Edits to a nanobody against a DUF3822 domain-containing protein

The target was a DUF3822 domain-containing protein from Niabella.

Target sequence: MQARFEISGENFIDPDNSVLVAQTGPGYFAYAFCDTTGSRLGELKWFDTNNTTLSAITGGLPALKNSCQKKRIIFDYPVYSLLPVELNHGDNSALLHLAGGNIQDHILTEIVGKQIALNYSVPFALLNQCIADLPGASYWHLQSVRITEALHQKDSAAIYVNIVDNNCSVVVTKEGKLLLAQYYTYRAPEDLLFYLLKIAEVHDLSQQEAQLQISGLVEADSKLYRLLYDYFLNIHLQNAGWATNEQSMPVPAHYFTTLKQAAACAL

Starting nanobody, numbered sequentially along the chain: QVQLQESGGGLVQAGGSLRLSCKASGITFSKSFSTWYRQAPGKERELVALITSKGLIVTVDSVKGRFTISRDNVQNTVYLEMNNLKPEDTAVYYCNAYSVKYETDYWGQGTQVTVSS

Predicted starting complex, target first:
Amino acid sequence: MQARFEISGENFIDPDNSVLVAQTGPGYFAYAFCDTTGSRLGELKWFDTNNTTLSAITGGLPALKNSCQKKRIIFDYPVYSLLPVELNHGDNSALLHLAGGNIQDHILTEIVGKQIALNYSVPFALLNQCIADLPGASYWHLQSVRITEALHQKDSAAIYVNIVDNNCSVVVTKEGKLLLAQYYTYRAPEDLLFYLLKIAEVHDLSQQEAQLQISGLVEADSKLYRLLYDYFLNIHLQNAGWATNEQSMPVPAHYFTTLKQAAACAL
Amino acid sequence: QVQLQESGGGLVQAGGSLRLSCKASGITFSKSFSTWYRQAPGKERELVALITSKGLIVTVDSVKGRFTISRDNVQNTVYLEMNNLKPEDTAVYYCNAYSVKYETDYWGQGTQVTVSS
Repeated sequence: MQARFEISGENFIDPDNSVLVAQTGPGYFAYAFCDTTGSRLGELKWFDTNNTTLSAITGGLPALKNSCQKKRIIFDYPVYSLLPVELNHGDNSALLHLAGGNIQDHILTEIVGKQIALNYSVPFALLNQCIADLPGASYWHLQSVRITEALHQKDSAAIYVNIVDNNCSVVVTKEGKLLLAQYYTYRAPEDLLFYLLKIAEVHDLSQQEAQLQISGLVEADSKLYRLLYDYFLNIHLQNAGWATNEQSMPVPAHYFTTLKQAAACAL
Repeated sequence: QVQLQESGGGLVQAGGSLRLSCKASGITFSKSFSTWYRQAPGKERELVALITSKGLIVTVDSVKGRFTISRDNVQNTVYLEMNNLKPEDTAVYYCNAYSVKYETDYWGQGTQVTVSS
């Protein structure tokens, strides 16, 4: 099984004193081994799952079974709900079904920022595969990681967009508060621009002052990035910020920002 | 109570021009996003052009330079001026208004544009 992207760190990472994060979403599986802080990268691989199964990939990676100081599996799937903790009652299967989930899937709940309950569903087969191939992992939704990281930033208003193919996840903060966390699909760059312009007007975000932070599989010279650049003054590619020699890596620094966040985040 | 009414569609020869109009009642275009979409037979509905409540204009590449969206706030009407029409522009054109206040989309019934070769 061949990785689409691969980074080999220059420093050996002791498995017993390491952080392993795995991230899975539509059409991909990725992992990173890091030092105990999650900041120094030892190894990263990203696999497409369009022509193979997740089980074939994870079954071919026996190192994922090793014990480590921290092991996290991050689910990057758009079916989830956010509720104030005080409104999170009982069976959330109906709400997740309205969001497009299968009512027979397993429901996982986690608390984000002490005030938000995040609910999401995972197919039974996927969960069993994770138990078999990444034993001892804790489970998190990607939006839990992204919301936590966004709320730690000091910007007065910010839009964080992570892009994988034609899917994106968007987190919006203003004055230390979460305003929106949503997934969008788009067919053309103008669709994504339209979503962001709506968000800016609904939440009274200045296109001249708000920070637009872009991560994931997008290039600065892409049609998408160039289009967004024409409408948002403070647009930036949000680099992962590995402490390892990032400039010598064979991939752009902003591709794996969410993996870095998942490795380093205090959930 | 919100109604959007498109007009101005029809049959035109390639290279010709049409002007679509969308008149609103129950909603104010100056406080809305106004959008033209189109849907060709057997295809998904696609964005063509939009104008935000603040007057920012976005036009998709396939029609850029040929189509122009505009808004008349006094008449509460949005227009799509279509020039140099091509057979691939043949579609039902829909007017959409997105209310920023209510976070809700409203749709017109659509108007047929047919471009003969």

All structures and binding effects described here came from computation rather than measurement.

Round 1 introduced K31N/F33W into CDR1, and the variant was predicted to bind worse than the starting design. The binder's Phe33 had rested against the target's helical residues Phe194, Leu197, Lys198 and Glu201. Trp33 kept all four and added a hydrogen bond to Glu201, while position 31 made no lasting contact in either form. These contacts did not explain the decline, and the starting sequence remained the working design.

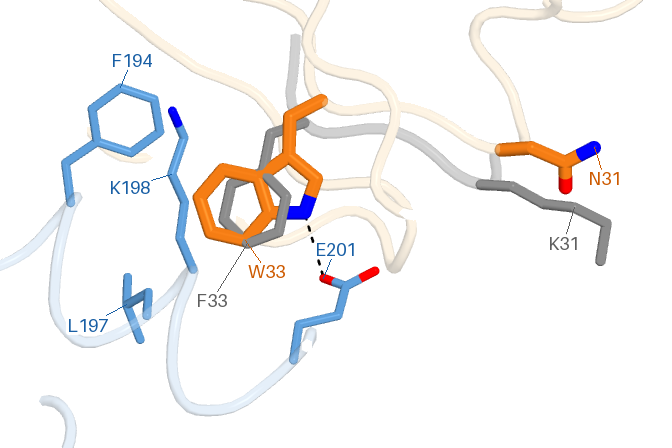
F33W/K31N with target Phe194, Leu197, Lys198 and Glu201, showing old side chains in gray, new ones in orange and target residues in blue. Each close-up shows one of several predicted models, with close polar atoms joined by dashes; some don't hold up in repeat predictions, and the text doesn't count them.

With T35E/L50I/S53E in round 2, computed binding went down sharply. The binder's Thr35 had grazed target Phe194, Leu50 had lain against it, and Ser53 had hydrogen-bonded to target Glu201. The variant could not be placed reliably. Possible causes included an acid beside an aromatic ring and another facing a carboxylate.

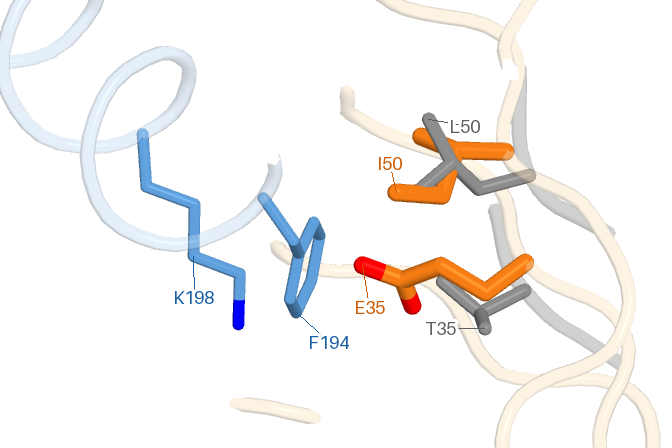
L50I and T35E with target Phe194 and Lys198.

Round 3, F33N/L56D/V100N, was predicted to destabilize the complex severely, and no dependable binding position emerged. The original side chains had covered the target's Phe194 patch, Tyr231 and Val202, respectively. Replacing all three with polar groups probably removed too much hydrophobic contact.

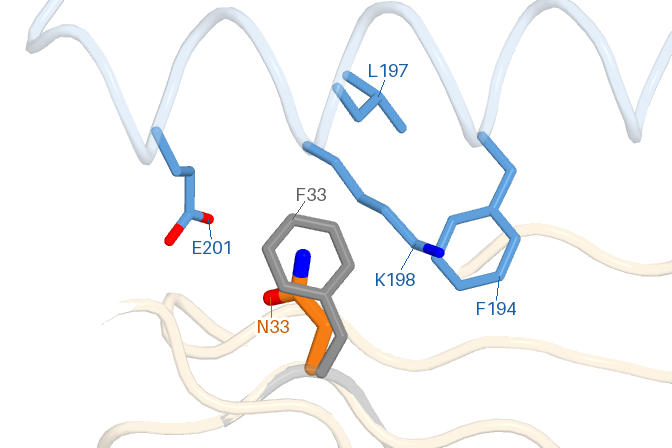
F33N laid onto the earlier pose, with target Phe194, Leu197, Lys198 and Glu201.

In round 4, F33W/D105E was expected to be a weaker binder. Trp33 again kept the phenylalanine's contacts and hydrogen-bonded to target Glu201. In CDR3, Asp105 had only brushed target Lys198, and Glu105 had no consistent partner. As in round 1, the extra hydrogen bond did not ensure an overall gain.

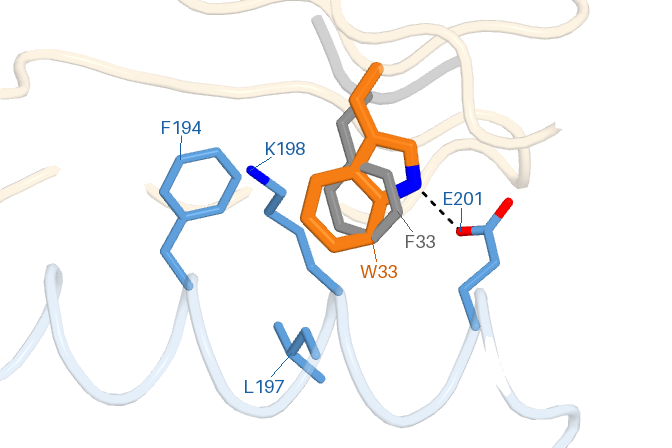
F33W with target Phe194, Leu197, Lys198 and Glu201.

L56V/E103T, in round 5, left computed binding about unchanged. In CDR2, Val56 met target Tyr231 as leucine had, suggesting that a smaller hydrophobic group was sufficient there. Thr103 only skimmed target Val202, which Glu103 had contacted more fully. Neither edit was retained.

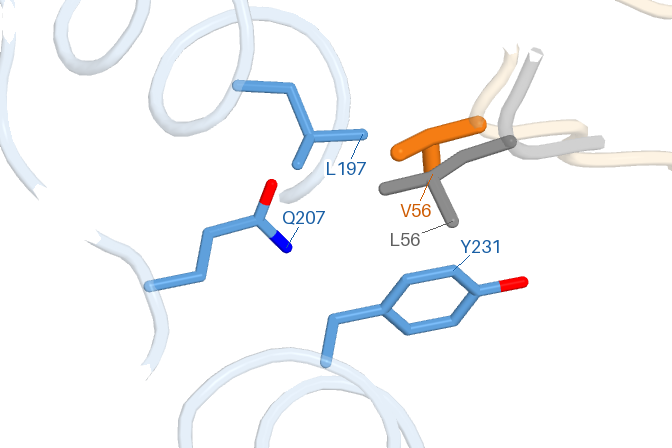
L56V with target Leu197, Gln207 and Tyr231.

Round 6 combined F33W/L56I/V58Y and was predicted to bind better. Val58 in CDR2 had touched target Leu193 and Tyr231, whereas Tyr58 lay against Glu190, Phe194 and Leu227 and hydrogen-bonded to Glu190. Ile56 reached target Leu197 as well as Tyr231, and Trp33 contacted Leu197 and Lys198 while hydrogen-bonding to Glu201.

In the binder's framework, Leu47 switched from target Glu190 to Phe194, Val60 lost contact with Glu190, and Asp61 no longer sat near that like charge. A ring covering hydrophobic surface while its hydroxyl paired with an acid plausibly helped, although no edit was isolated. This variant became the working design.

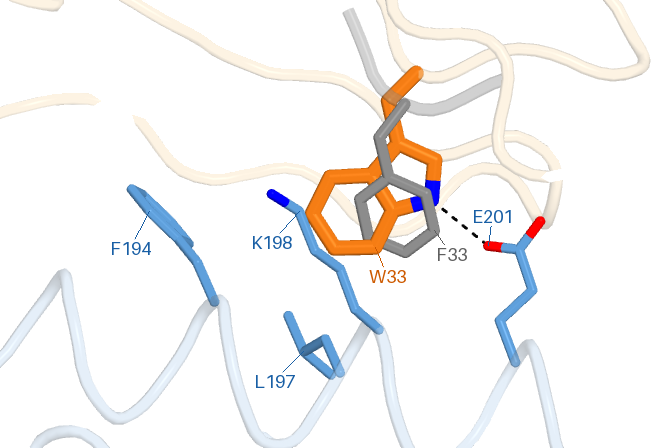
F33W with target Phe194, Leu197, Lys198 and Glu201.

Adding S34M/V100I in round 7 was predicted to stabilize the complex. Position 34 in CDR1 had no persistent target contact before or after, and Ile100 in CDR3 leaned on target Glu201 as valine had. The contacts offered no clear reason, though a larger side chain at 100 or better internal packing at 34 might have contributed. Both edits were carried forward.

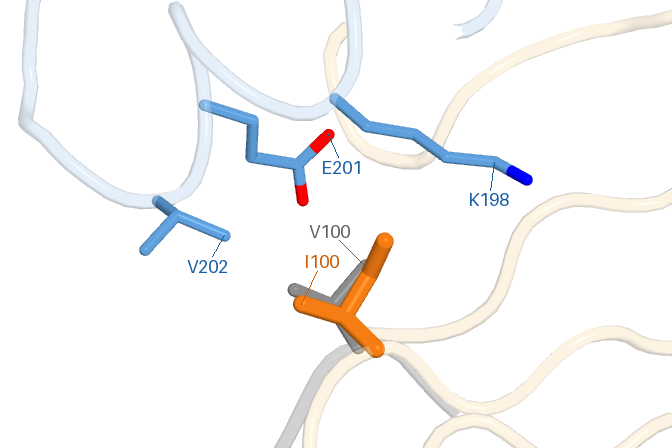
V100I with target Lys198, Glu201 and Val202.

The round 8 variant, K54R/I57K/Y58L, was much less likely to bind, by the model. Arg54 kept the lysine's contact with target Glu201 and gained a salt bridge to Asp204 and hydrogen bonds to the backbone of Ala200 and Leu205. Lys57 preserved the isoleucine's backbone hydrogen bond to target Tyr231, and binder Tyr98 gained a hydrogen bond to Lys198. Leu58, however, touched only target Leu193, giving up the tyrosine's bond to Glu190 and its contacts with Phe194, Leu227 and Tyr231. That loss may have outweighed the new polar interactions.

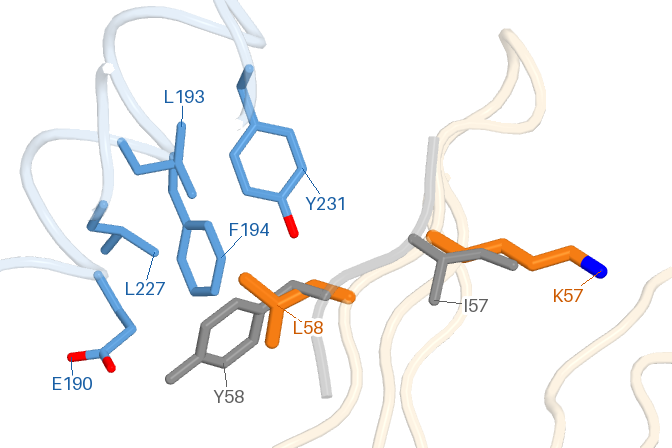
Y58L and I57K with target Glu190, Leu193, Phe194, Leu227 and Tyr231.

Computed binding went down with S53T/E103G in round 9. Thr53 kept the serine's hydrogen bond to target Glu201 and pressed against that residue, while position 103 had no regular contact either way. Binder Leu50, Lys54 and Tyr58 lost their respective contacts with Phe194, Glu201 and Leu227. The added methyl group may have displaced CDR2, or glycine may have loosened CDR3.

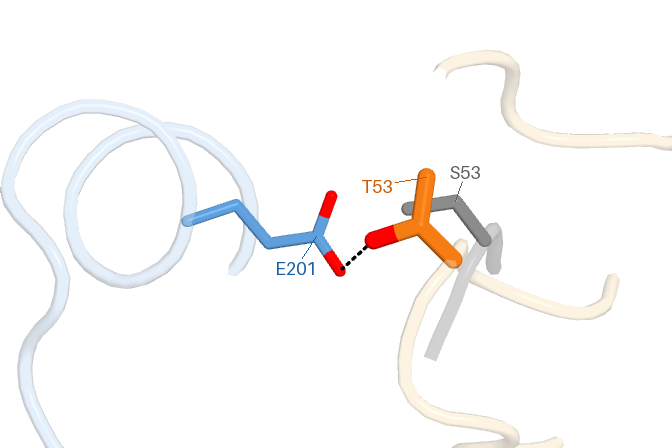
S53T with target Glu201.

For round 10, I57T/K101Y/E103G was predicted to bind far worse, and its placement was uncertain. Ile57 had hydrogen-bonded to target Tyr231 through its backbone, which threonine could also do, and Lys101 and Glu103 in CDR3 had no stable partners. The earlier contacts therefore did not account for the result.

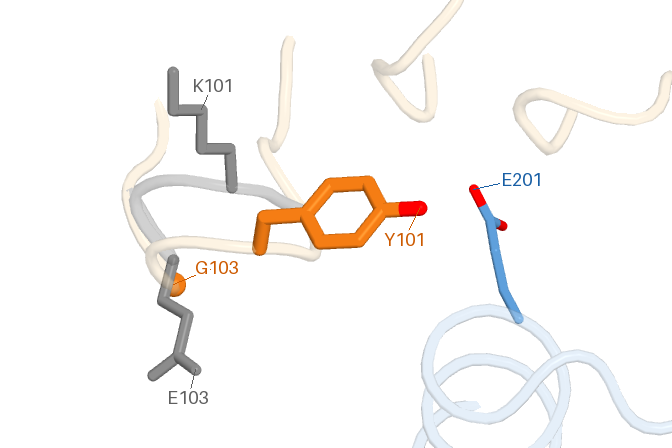
K101Y and E103G laid onto the earlier pose, with target Glu201.

S53H/I100S, tested in round 11, was expected to be a much weaker binder and gave no trustworthy arrangement. Both original residues had engaged target Glu201, Ser53 by a hydrogen bond and Ile100 by packing. Histidine may have been too bulky for the first role and serine too small and polar for the second.

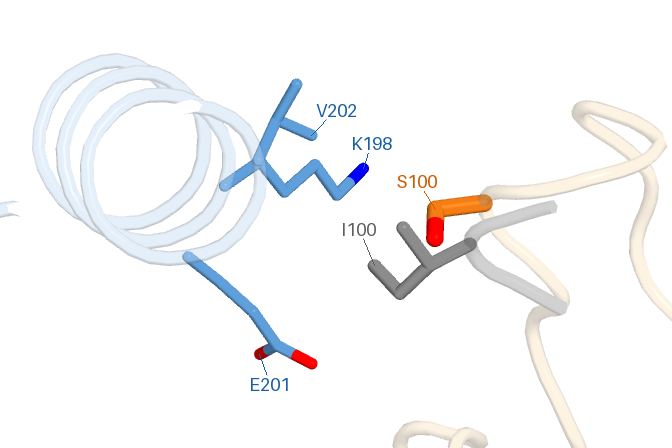
I100S laid onto the earlier pose, with target Lys198, Glu201 and Val202.

In round 12, W33F/S53T was predicted to destabilize the complex greatly. Phe33 covered the same target patch but could not supply the indole's hydrogen bond to Glu201, while Thr53 kept its own. Binder Ile56 lost Leu197 and Tyr58 lost Phe194, although Tyr58 gained Leu193, Ile100 gained Val202 and Glu44 formed a salt bridge with Arg187. The drop exceeded that of round 9, which shared S53T, suggesting that tryptophan mattered in this background.

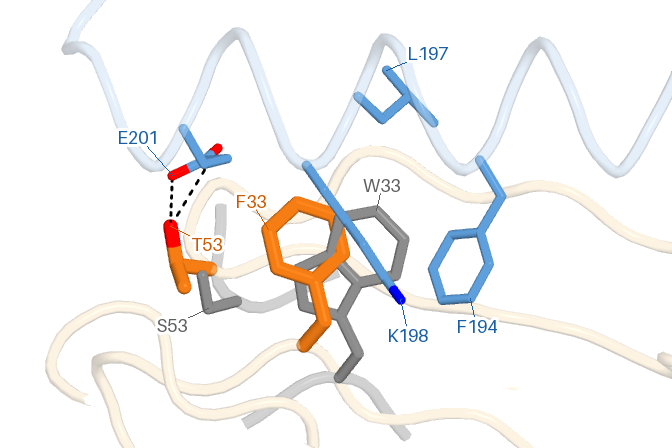
W33F and S53T with target Phe194, Leu197, Lys198 and Glu201.

Round 13 paired I57L/Y58L, and computed binding fell steeply. No reliable complex was obtained. Leucine could in principle keep the backbone bond from position 57 to target Tyr231, but at 58 it lacked the ring and hydroxyl that had spanned Glu190, Phe194, Leu227 and Tyr231, consistent with round 8.

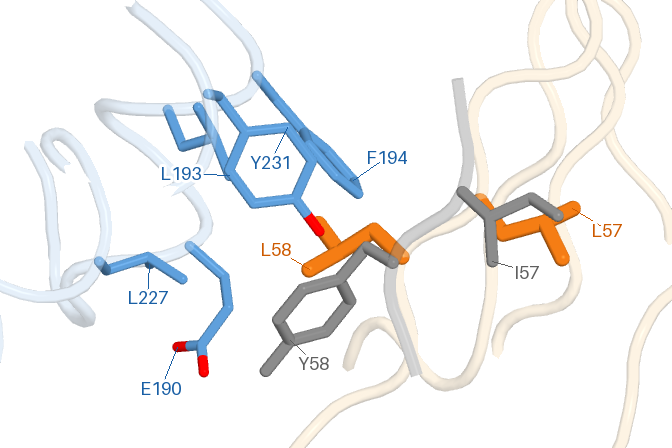
Y58L and I57L with target Glu190, Leu193, Phe194, Leu227 and Tyr231.

The model made W33F/I57T/Y98N, in round 14, far less likely to bind, and left its position unresolved. Trp33 and the CDR3 residue Tyr98 had both contacted target Lys198, while Ile57 had bonded to Tyr231. Shrinking both aromatics probably uncovered the lysine's aliphatic stem, and phenylalanine again could not hydrogen-bond to Glu201.

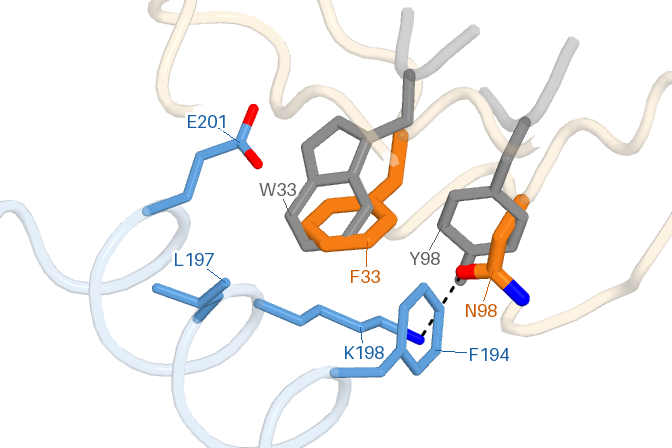
W33F and Y98N with target Phe194, Leu197, Lys198 and Glu201.

Round 15, L50I/S53N, was predicted to bind much worse, with no credible docking position. Leu50 had touched target Phe194, and Ser53 had bonded to Glu201. Although both edits were chemically mild, the earlier branching of isoleucine or the greater length of asparagine may have spoiled a close fit.

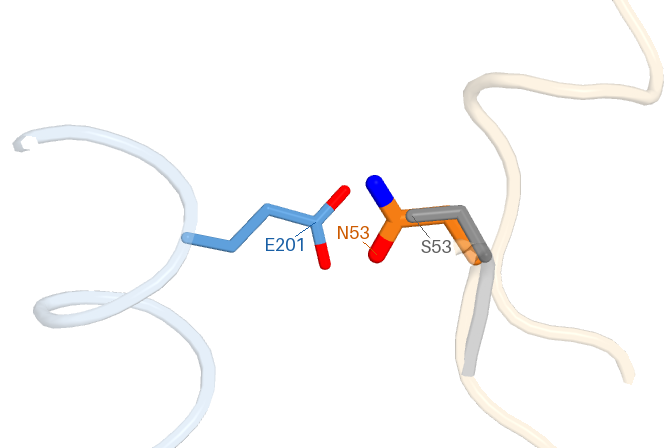
S53N laid onto the earlier pose, with target Glu201.

With I56S/Y58K/Y98K in round 16, the design was expected to be a far weaker binder, and it adopted a different pose. Ser56 grazed target Gln208 and Leu233 instead of covering Leu197 and Tyr231. Lys58 left the tyrosine's site, contacting target Tyr229 and Leu233 and hydrogen-bonding to their backbone and that of Phe232. Position 98 moved from target Lys198 to Asp230 and Tyr231. Lost hydrophobic surface and repulsion between Lys98 and Lys198 could both have disfavored the original pose.

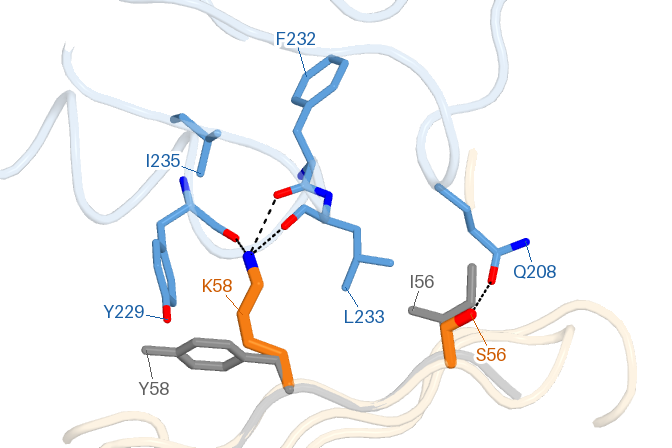
Y58K and I56S, with the old binder laid onto the new pose, near target Gln208, Tyr229, Phe232, Leu233 and Ile235.

In round 17, T52V/Y58V/I100V was predicted to destabilize the complex substantially, and the binder could not be positioned with confidence. Thr52 in CDR2 had only brushed target Glu201, and Ile100 had rested against it. Returning to valine at 58 removed the group that bonded to Glu190 and covered Phe194, a plausible but unisolated cause.

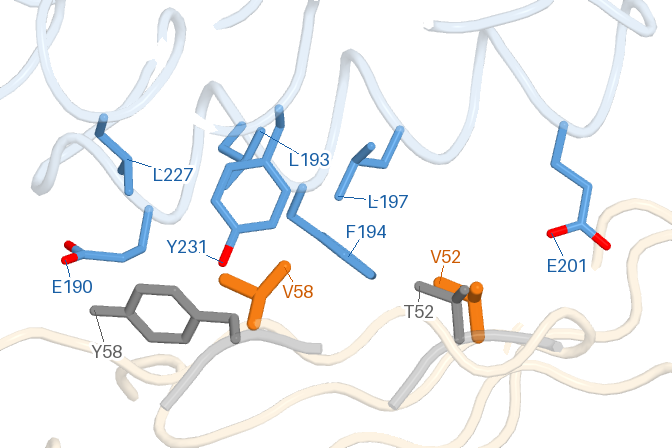
Y58V and T52V with target Glu190, Leu193, Phe194, Leu197, Glu201, Leu227 and Tyr231.

The best design overall was that of round 7, carrying F33W/S34M/L56I/V58Y/V100I. It was predicted to bind far better than the starting design, with moderate confidence in the modelled interface.

Final sequence: QVQLQESGGGLVQAGGSLRLSCKASGITFSKSWMTWYRQAPGKERELVALITSKGIIYTVDSVKGRFTISRDNVQNTVYLEMNNLKPEDTAVYYCNAYSIKYETDYWGQGTQVTVSS

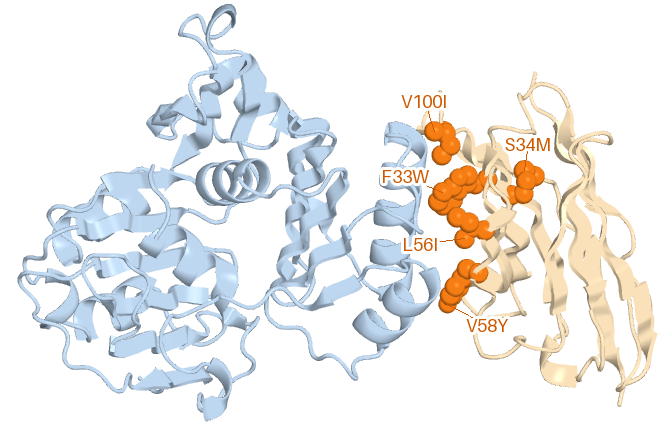
The final complex, with the target pale blue, the binder pale orange and side chains that differ from the start as orange spheres.

Overall, the predictions favored a binder that covered the target's helical surface around Phe194, Leu197 and Tyr231 and offered uncharged hydrogen-bond donors to Glu190 and Glu201. Binder Tyr58 served both purposes at Glu190, and Trp33 did so at Glu201, though tryptophan appeared in an improved design only alongside Ile56 and Tyr58. The preferred supporting residues were a small hydroxyl at 53 for Glu201, leucines at 47 and 50 for Phe194, aliphatic side chains at 56 and 100, and Tyr98 against Lys198. Lys54 also rested on Glu201, and the backbone of Ile57 bonded to Tyr231.

The predictions disfavored every variant that replaced Tyr58, Ser53, Leu50 or Ile57, and those that put small polar or charged side chains at 33, 56, 98 or 100. Because the edits always came in groups, these preferences were inferred from recurring patterns. Within that limit, the model favored preserving close hydrophobic contact over trading it for new salt bridges or hydrogen bonds.